The target was an Asp23/Gls24 family envelope stress response protein from Amycolatopsis, possibly a single domain of it.

Target sequence: MTAGVEIDAGRIATAVQACPHVAGLHAGRFGEIATYLPGGRVPGVRIRPEEITVGVVGHYPAPVRDIAQEVRAAVGAVDRVVHVWIGDIADTPQPA

Starting minibinder sequence: SPLSFYESVELKVFNLGEGRLLFILKLVDKDGNAIFIRLESERWIRVLEANGRDPVLRAVKRLVEEQYKGDEKTIPFPV

None of these binders was made or assayed, and all structures and binding effects are predictions.

The first candidate had serine in place of the binder's Phe5 and glutamate in place of Asp54, both of which had only grazed target Arg65. The pair was computed to be neutral, so the start remained the best design so far. Neither new residue kept a steady contact, and the binder's first helix lost some packing, apparently at little cost.

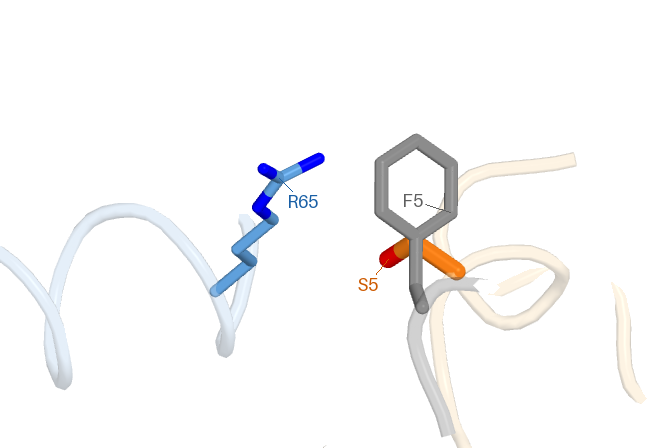
Serine in place of Phe5 near target Arg65, with the old side chain gray, the new one orange and the target's residues blue. Each close-up shows one of several predicted models, with close polar atoms joined by dashes; the description keeps to bonds found in a majority of the models.

The next candidate put glutamine in place of Asn33, which had hydrogen-bonded to the backbone of target Val82, and aspartate in place of Lys61, which had no lasting contact. Predicted binding was about the same, and neither edit was kept. Gln33 preserved the hydrogen bond and reached target Arg72 and Val81, suggesting that a longer amide could do the same job, although contacts with target Asp88 and Asp91 were lost elsewhere.

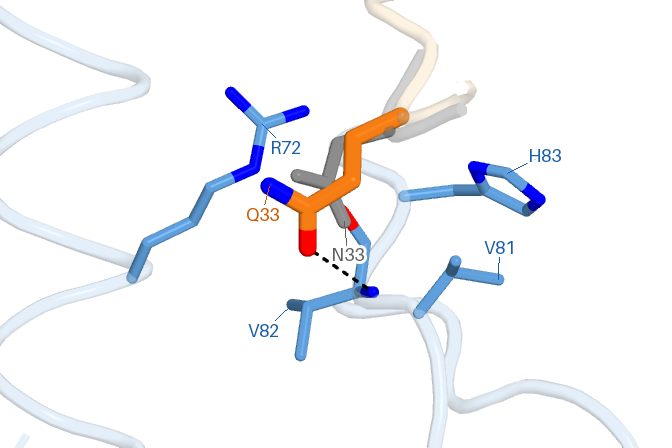
Glutamine in place of Asn33, with target Arg72, Val81, Val82 and His83.

Isoleucine in place of Asn33 came with tryptophan in place of Tyr6, a loop residue that had brushed target Arg65. This was a poorer predicted binder than the start. Trp6 lay against target Arg65 and Ile33 against Arg72, but the hydrogen bond to target Val82 disappeared, as did one from the backbone of binder Ala34 to target His83. The added packing probably did not repay those losses.

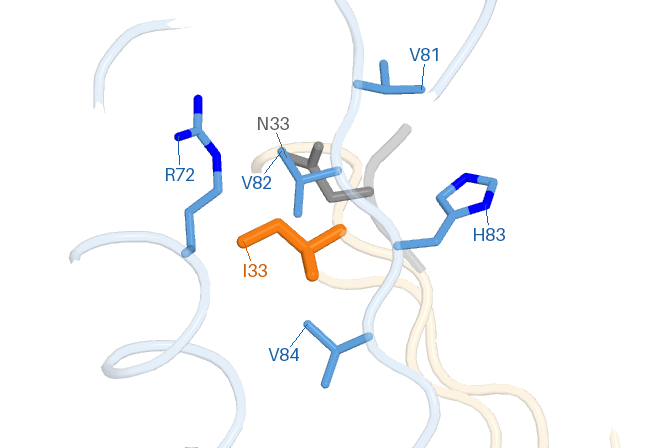
Isoleucine in place of Asn33, with target Arg72 and Val81 through Val84.

Another candidate carried threonine in place of Asn33 and tyrosine in place of Leu39, which had rested against target Asp88. Relative to the start, it was computed to be strongly unfavorable. Thr33 only skimmed the target, the same hydrogen bonds to target Val82 and His83 were lost, and Tyr39 found no steady partner. Weakening both ends of the binder's third strand may explain the large drop.

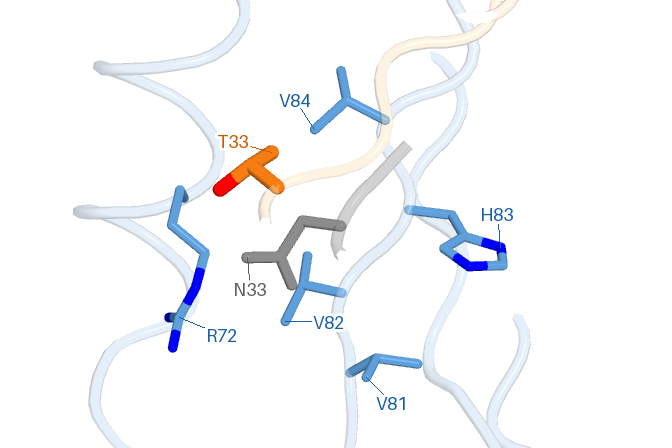
Threonine in place of Asn33, with target Arg72 and Val81 through Val84.

Glutamate in place of Arg38 was paired with lysine in place of Arg43. Arg38 had lain against target Trp85 and Arg29, bringing positive charges together, while Arg43 had formed a salt bridge with target Asp88. The result was a far better predicted binder and became the best design so far. Glu38 kept the packing and the backbone pairing with target Ile86, and added a hydrogen bond to Trp85, though it sat near the target's like-charged Glu32. Lys43 retained the salt bridge and touched target Ile89, while binder Leu22 and Ile24 settled against target Arg29 and Trp85, respectively. Relief of repulsion at Arg29 was a plausible reason, but the edits were not separated.

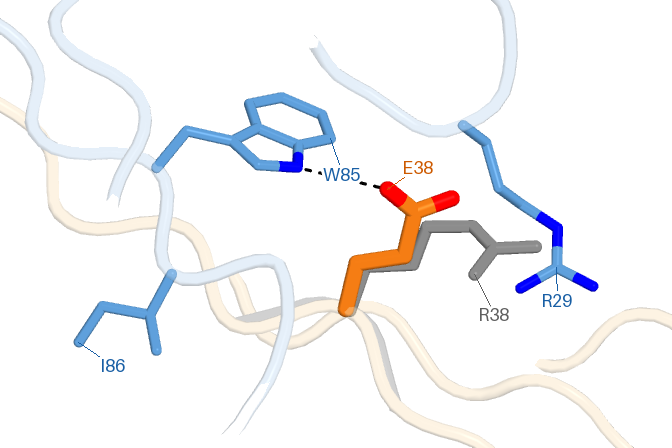
Glutamate in place of Arg38, with target Arg29, Trp85 and Ile86.

On that background came tyrosine in place of Arg20, which had been near the positive charge of target Arg29, and valine in place of Phe36, which had covered target His83 and Trp85. The combination was computed to be unfavorable and was dropped. Tyr20 made no stable contact. Val36 kept its backbone hydrogen bonds but no longer reached His83, and binder Ile24 came away from Trp85. Losing the broad aromatic surface may have outweighed any relief of repulsion.

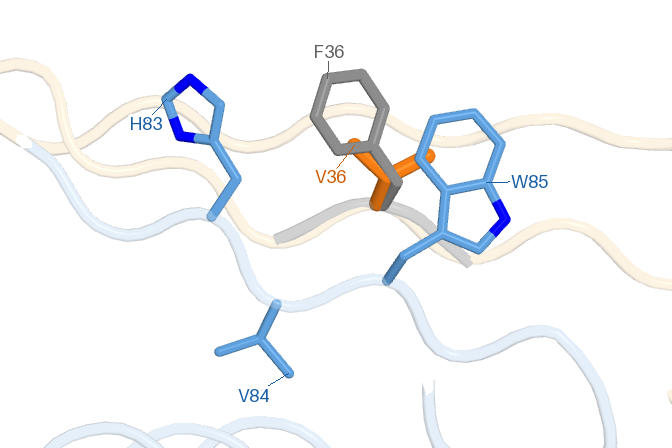
Valine in place of Phe36, with target His83, Val84 and Trp85.

Aspartate in place of Glu38, the hydrogen-bond partner of target Trp85, was combined with arginine in place of Lys43, which had contacted target Asp88 and Ile89. This gave a poorer predicted binder than the best design so far. Asp38 formed a salt bridge with target Arg29 but lost Trp85, while Arg43 kept the bridge to Asp88. Binder Asn51 also lost its hydrogen bond to target Val64. A negative charge at position 38 thus seemed insufficient by itself, though either edit could have been responsible.

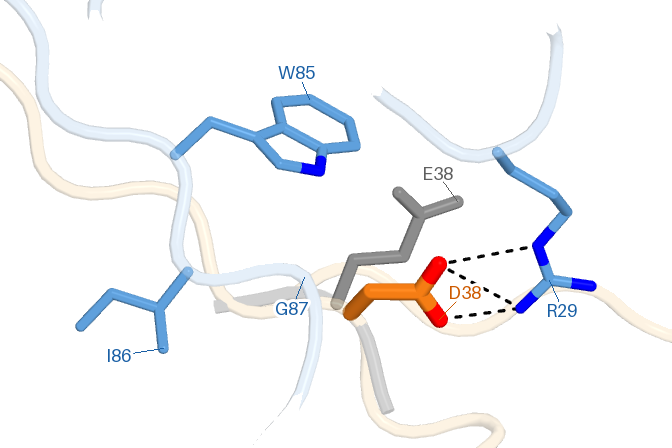
Aspartate in place of Glu38, with target Arg29, Trp85, Ile86 and Gly87.

Next came valine in place of Asn33, which had contacted target Arg72 and Val82, and phenylalanine in place of Ile35, which had nestled against target Val64 and Ala68. It was a far poorer predicted binder. Val33 still touched Arg72 but lacked a side chain able to hydrogen-bond to Val82, and Phe35 traded Val64 for target Val84. Both the missing bond and the bulkier ring may have contributed.

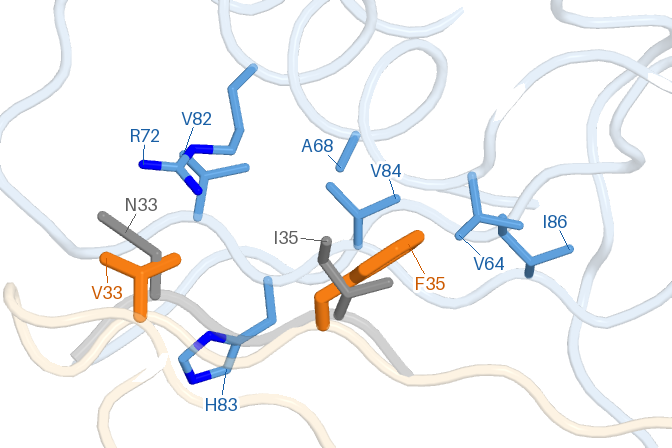
Phenylalanine in place of Ile35 and valine in place of Asn33, with target residues including Val64, Ala68, Arg72 and Val82.

Proline in place of Asp29, which had grazed target Arg72, accompanied lysine in place of Arg46, which had leaned on target Tyr60 and formed a salt bridge with Asp91. The edits were computed to be neutral and were not retained. Lys46 reproduced both interactions, suggesting that either long, positive side chain suited the site.

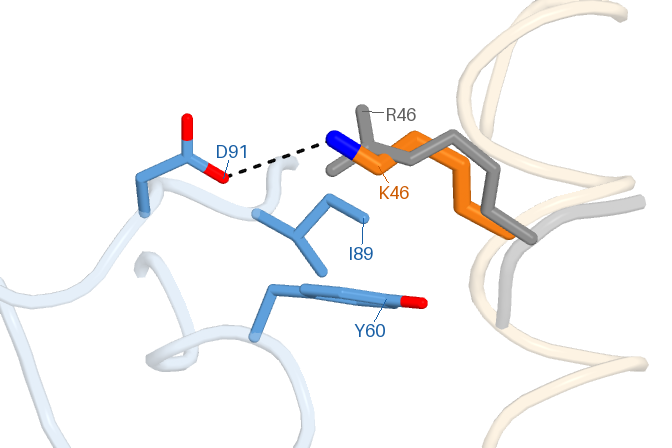
Lysine in place of Arg46, with target Tyr60, Ile89 and Asp91.

One candidate had glycine in place of both Glu18 and Gln67, binder loop residues without lasting target contacts. As a predicted binder it was comparable to the best design so far, which stayed unchanged. The glycines did not engage the target either, which probably explained their lack of effect.

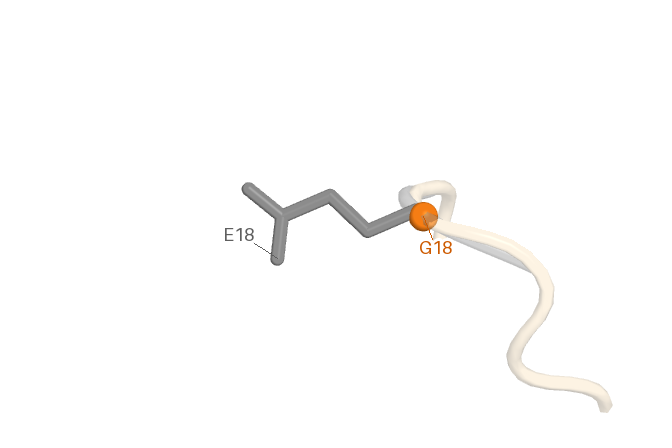
Glycine in place of Glu18, with no target residue near enough to show.

Proline in place of Phe5, which in the best design so far lay against target Arg65, was tried with glutamine in place of Asn33, the partner of target Arg72 and Val82. Predicted binding hardly moved, and the pair was set aside. Pro5 only brushed Arg65, while Gln33 again held the hydrogen bond and added target Val81. The ring at position 5 appeared dispensable.

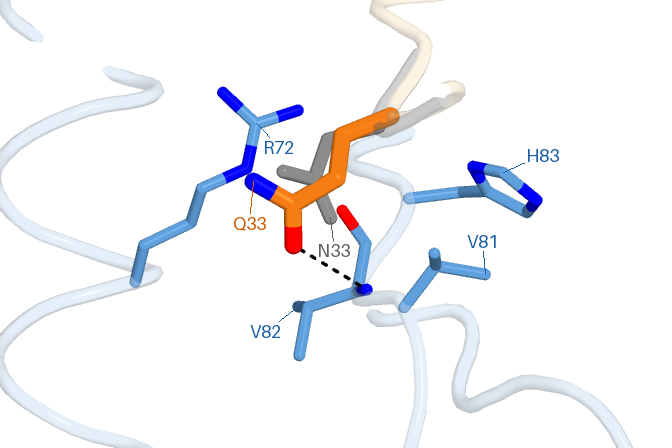
Glutamine in place of Asn33, beside target Arg72 and Val81 through His83.

A single edit put lysine in place of Ala34, which had touched target His83 and hydrogen-bonded through its backbone to His83 and Val84. It was computed to be neutral and was not carried forward. Lys34 kept all of these interactions, although some contacts elsewhere lapsed. The position probably worked mainly through its backbone.

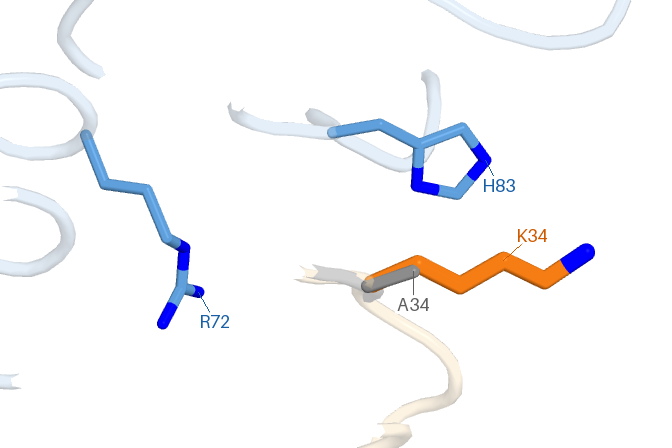
Lysine in place of Ala34, with target Arg72 and His83.

Tryptophan in place of Glu38 altered the residue lying against target Arg29 and Trp85. This edit alone was computed to be unfavorable. Trp38 still touched both and paired with the backbone of target Ile86, but the hydrogen bond to Trp85 was gone and binder Leu22 lost Arg29. Bulk seemed unable to replace glutamate's charge and hydrogen bonding.

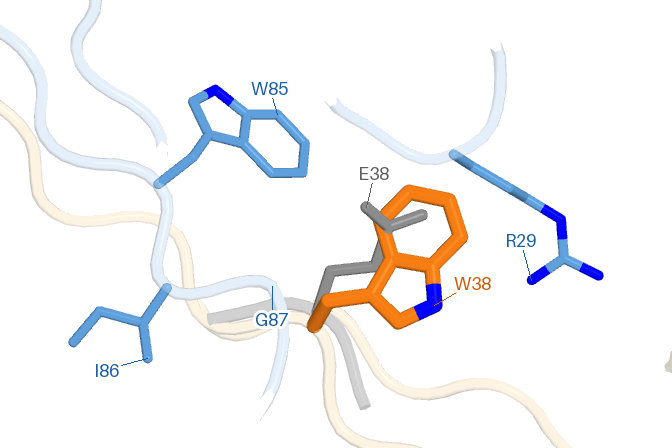
Tryptophan in place of Glu38, with target Arg29, Trp85, Ile86 and Gly87.

Glycine in place of Glu18, which had no steady partner, was then combined with glutamine in place of Asn33, which had contacted target Arg72 and Val82. The candidate was a similar predicted binder, leaving the best design so far as it was. Gly18 stayed off the target, and Gln33 again reached Val81 while keeping the bond to Val82, consistent with either amide serving here.

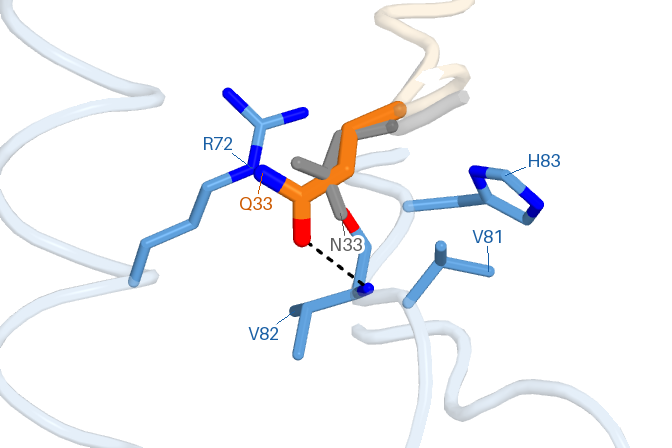
Glutamine in place of Asn33, shown against target Arg72, Val81, Val82 and His83.

Isoleucine in place of Phe5, which had rested on target Arg65, came with leucine in place of Asp29, which had skimmed target Arg72. The computed effect was neutral, and neither was kept. Ile5 and Leu29 made much the same contacts as their predecessors, so the interface probably changed little.

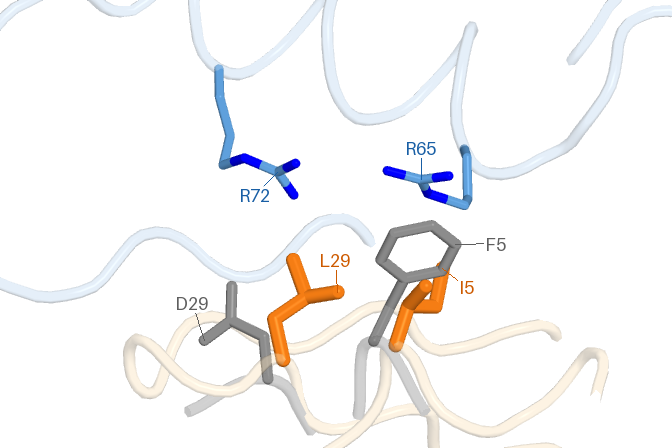
Isoleucine in place of Phe5 and leucine in place of Asp29, with target Arg65 and Arg72.

Another candidate had proline in place of Phe5, the neighbor of target Arg65, and phenylalanine in place of Arg53, a loop residue with no stable contact. The pair was computed to be favorable and joined the best design so far. Pro5 only grazed Arg65, while Phe53 settled on target Val64. Binder Ile35 gained target Ile86, and binder Ala50 lost target Pro61. Extra nonpolar cover for Val64 was a plausible explanation, since Pro5 had earlier been part of a neutral pair, but Phe53 was never tried alone.

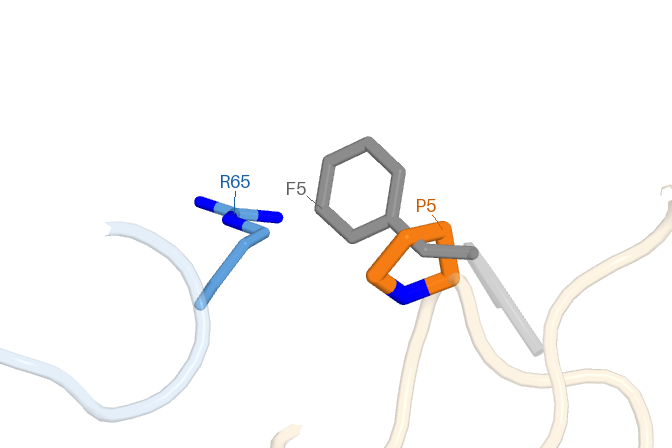
Proline in place of Phe5, with target Arg65.

Phenylalanine then went in place of both Ile35 and Asn51. Ile35 had touched target Val64, Ala68 and Ile86, and Asn51 had lain against target Pro63 and Val64, hydrogen-bonding to the latter's backbone. The outcome was a poorer predicted binder. Phe35 added target Val84 and Phe51 met Val64 and Arg65, but the hydrogen bond vanished and binder Phe53 left Val64. The new rings may have crowded this patch while removing a polar anchor.

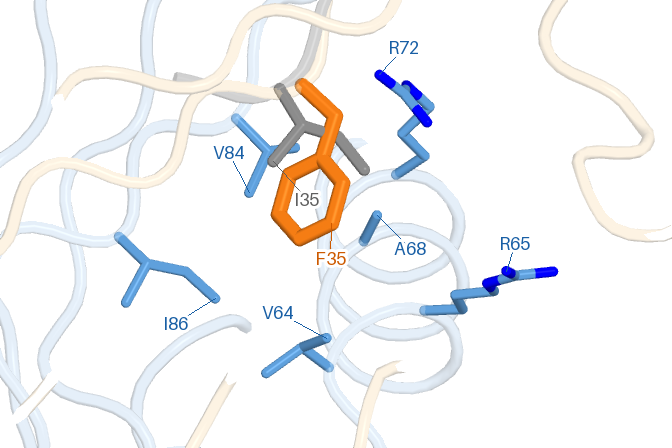
Phenylalanine in place of Ile35, with target residues including Val64, Ala68, Val84 and Ile86.

Methionine in place of Trp44 changed a residue in the binder's first helix that had no sustained contact with the target. This was a better predicted binder and became the best design so far. Met44 made no such contact either, and binder Ile35 lost its packing with target Ile86, so the contacts did not explain the gain.

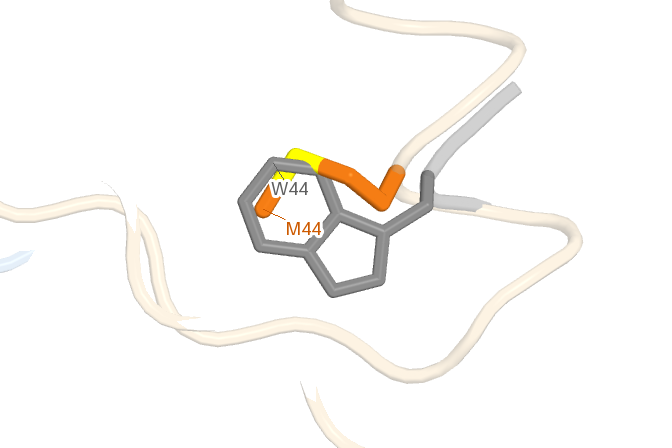
Methionine in place of Trp44, with no target residue near enough to show.

Arginine in place of Lys12, which had not engaged the target, was paired with alanine in place of Leu39, which had touched target Asp88. The edits were computed to be neutral and were not adopted. Neither new residue held a contact, suggesting that leucine's packing against Asp88 contributed little.

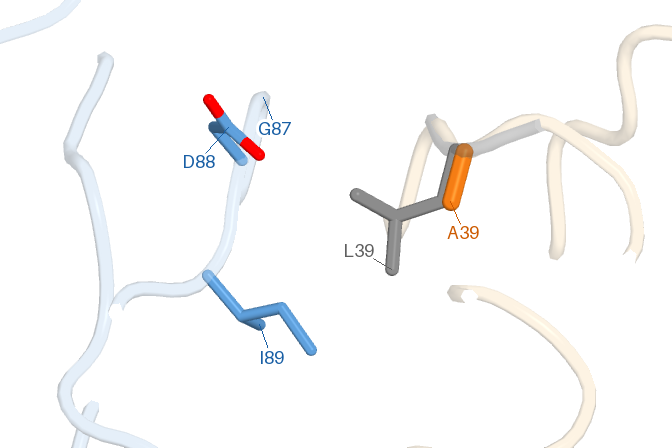
Alanine in place of Leu39, with target Gly87, Asp88 and Ile89.

The best design overall carried proline in place of Phe5, glutamate in place of Arg38, lysine in place of Arg43, methionine in place of Trp44 and phenylalanine in place of Arg53. It was a far better predicted binder than the start, with a confidently modelled interface.

Final sequence: SPLSPYESVELKVFNLGEGRLLFILKLVDKDGNAIFIELESEKMIRVLEANGFDPVLRAVKRLVEEQYKGDEKTIPFPV

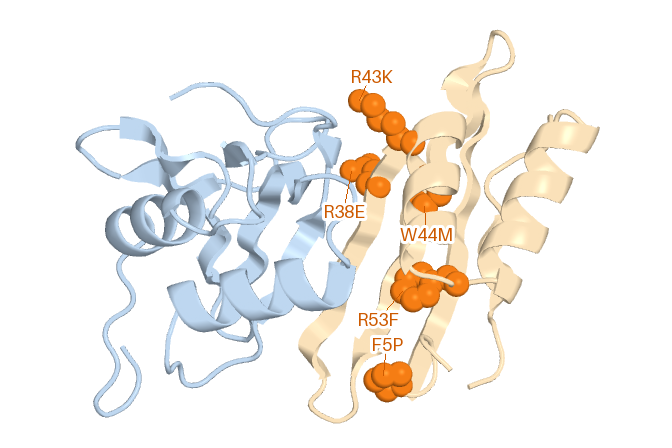
The whole final complex, with the target pale blue, the binder pale orange and the side chains that differ from the start as orange spheres.

The predictions favored a binder whose third strand paired with the target's strand, through backbone hydrogen bonds from positions 34, 36 and 38 to target Val84 and Ile86. Along it they favored an amide, asparagine or glutamine, at 33 for the backbone of target Val82, isoleucine at 35 for target Val64 and Ala68, and an aromatic ring at 36 across target His83 and Trp85. At 38 the best designs had glutamate, which could sit beside the target's positive Arg29 and still hydrogen-bond to Trp85.

Beyond the strand, the favored designs had positive side chains at 43 and 46 facing target Asp88 and Asp91. They surrounded target Val64 with a hydrogen bond from binder Asn51 and nonpolar packing from Ile37 and Phe53. Methionine was preferred to tryptophan at 44 for reasons the contacts did not reveal, while position 5 tolerated several residues.

The predictions argued against tryptophan at 38. With less certainty, because these residues were changed alongside others, they also disfavored arginine or aspartate at 38, the beta-branched isoleucine, threonine or valine at 33, phenylalanine at 35 or 51, valine at 36 and tyrosine at 39. Candidates that gave up an interface hydrogen bond for a nonpolar side chain were repeatedly poorer predicted binders.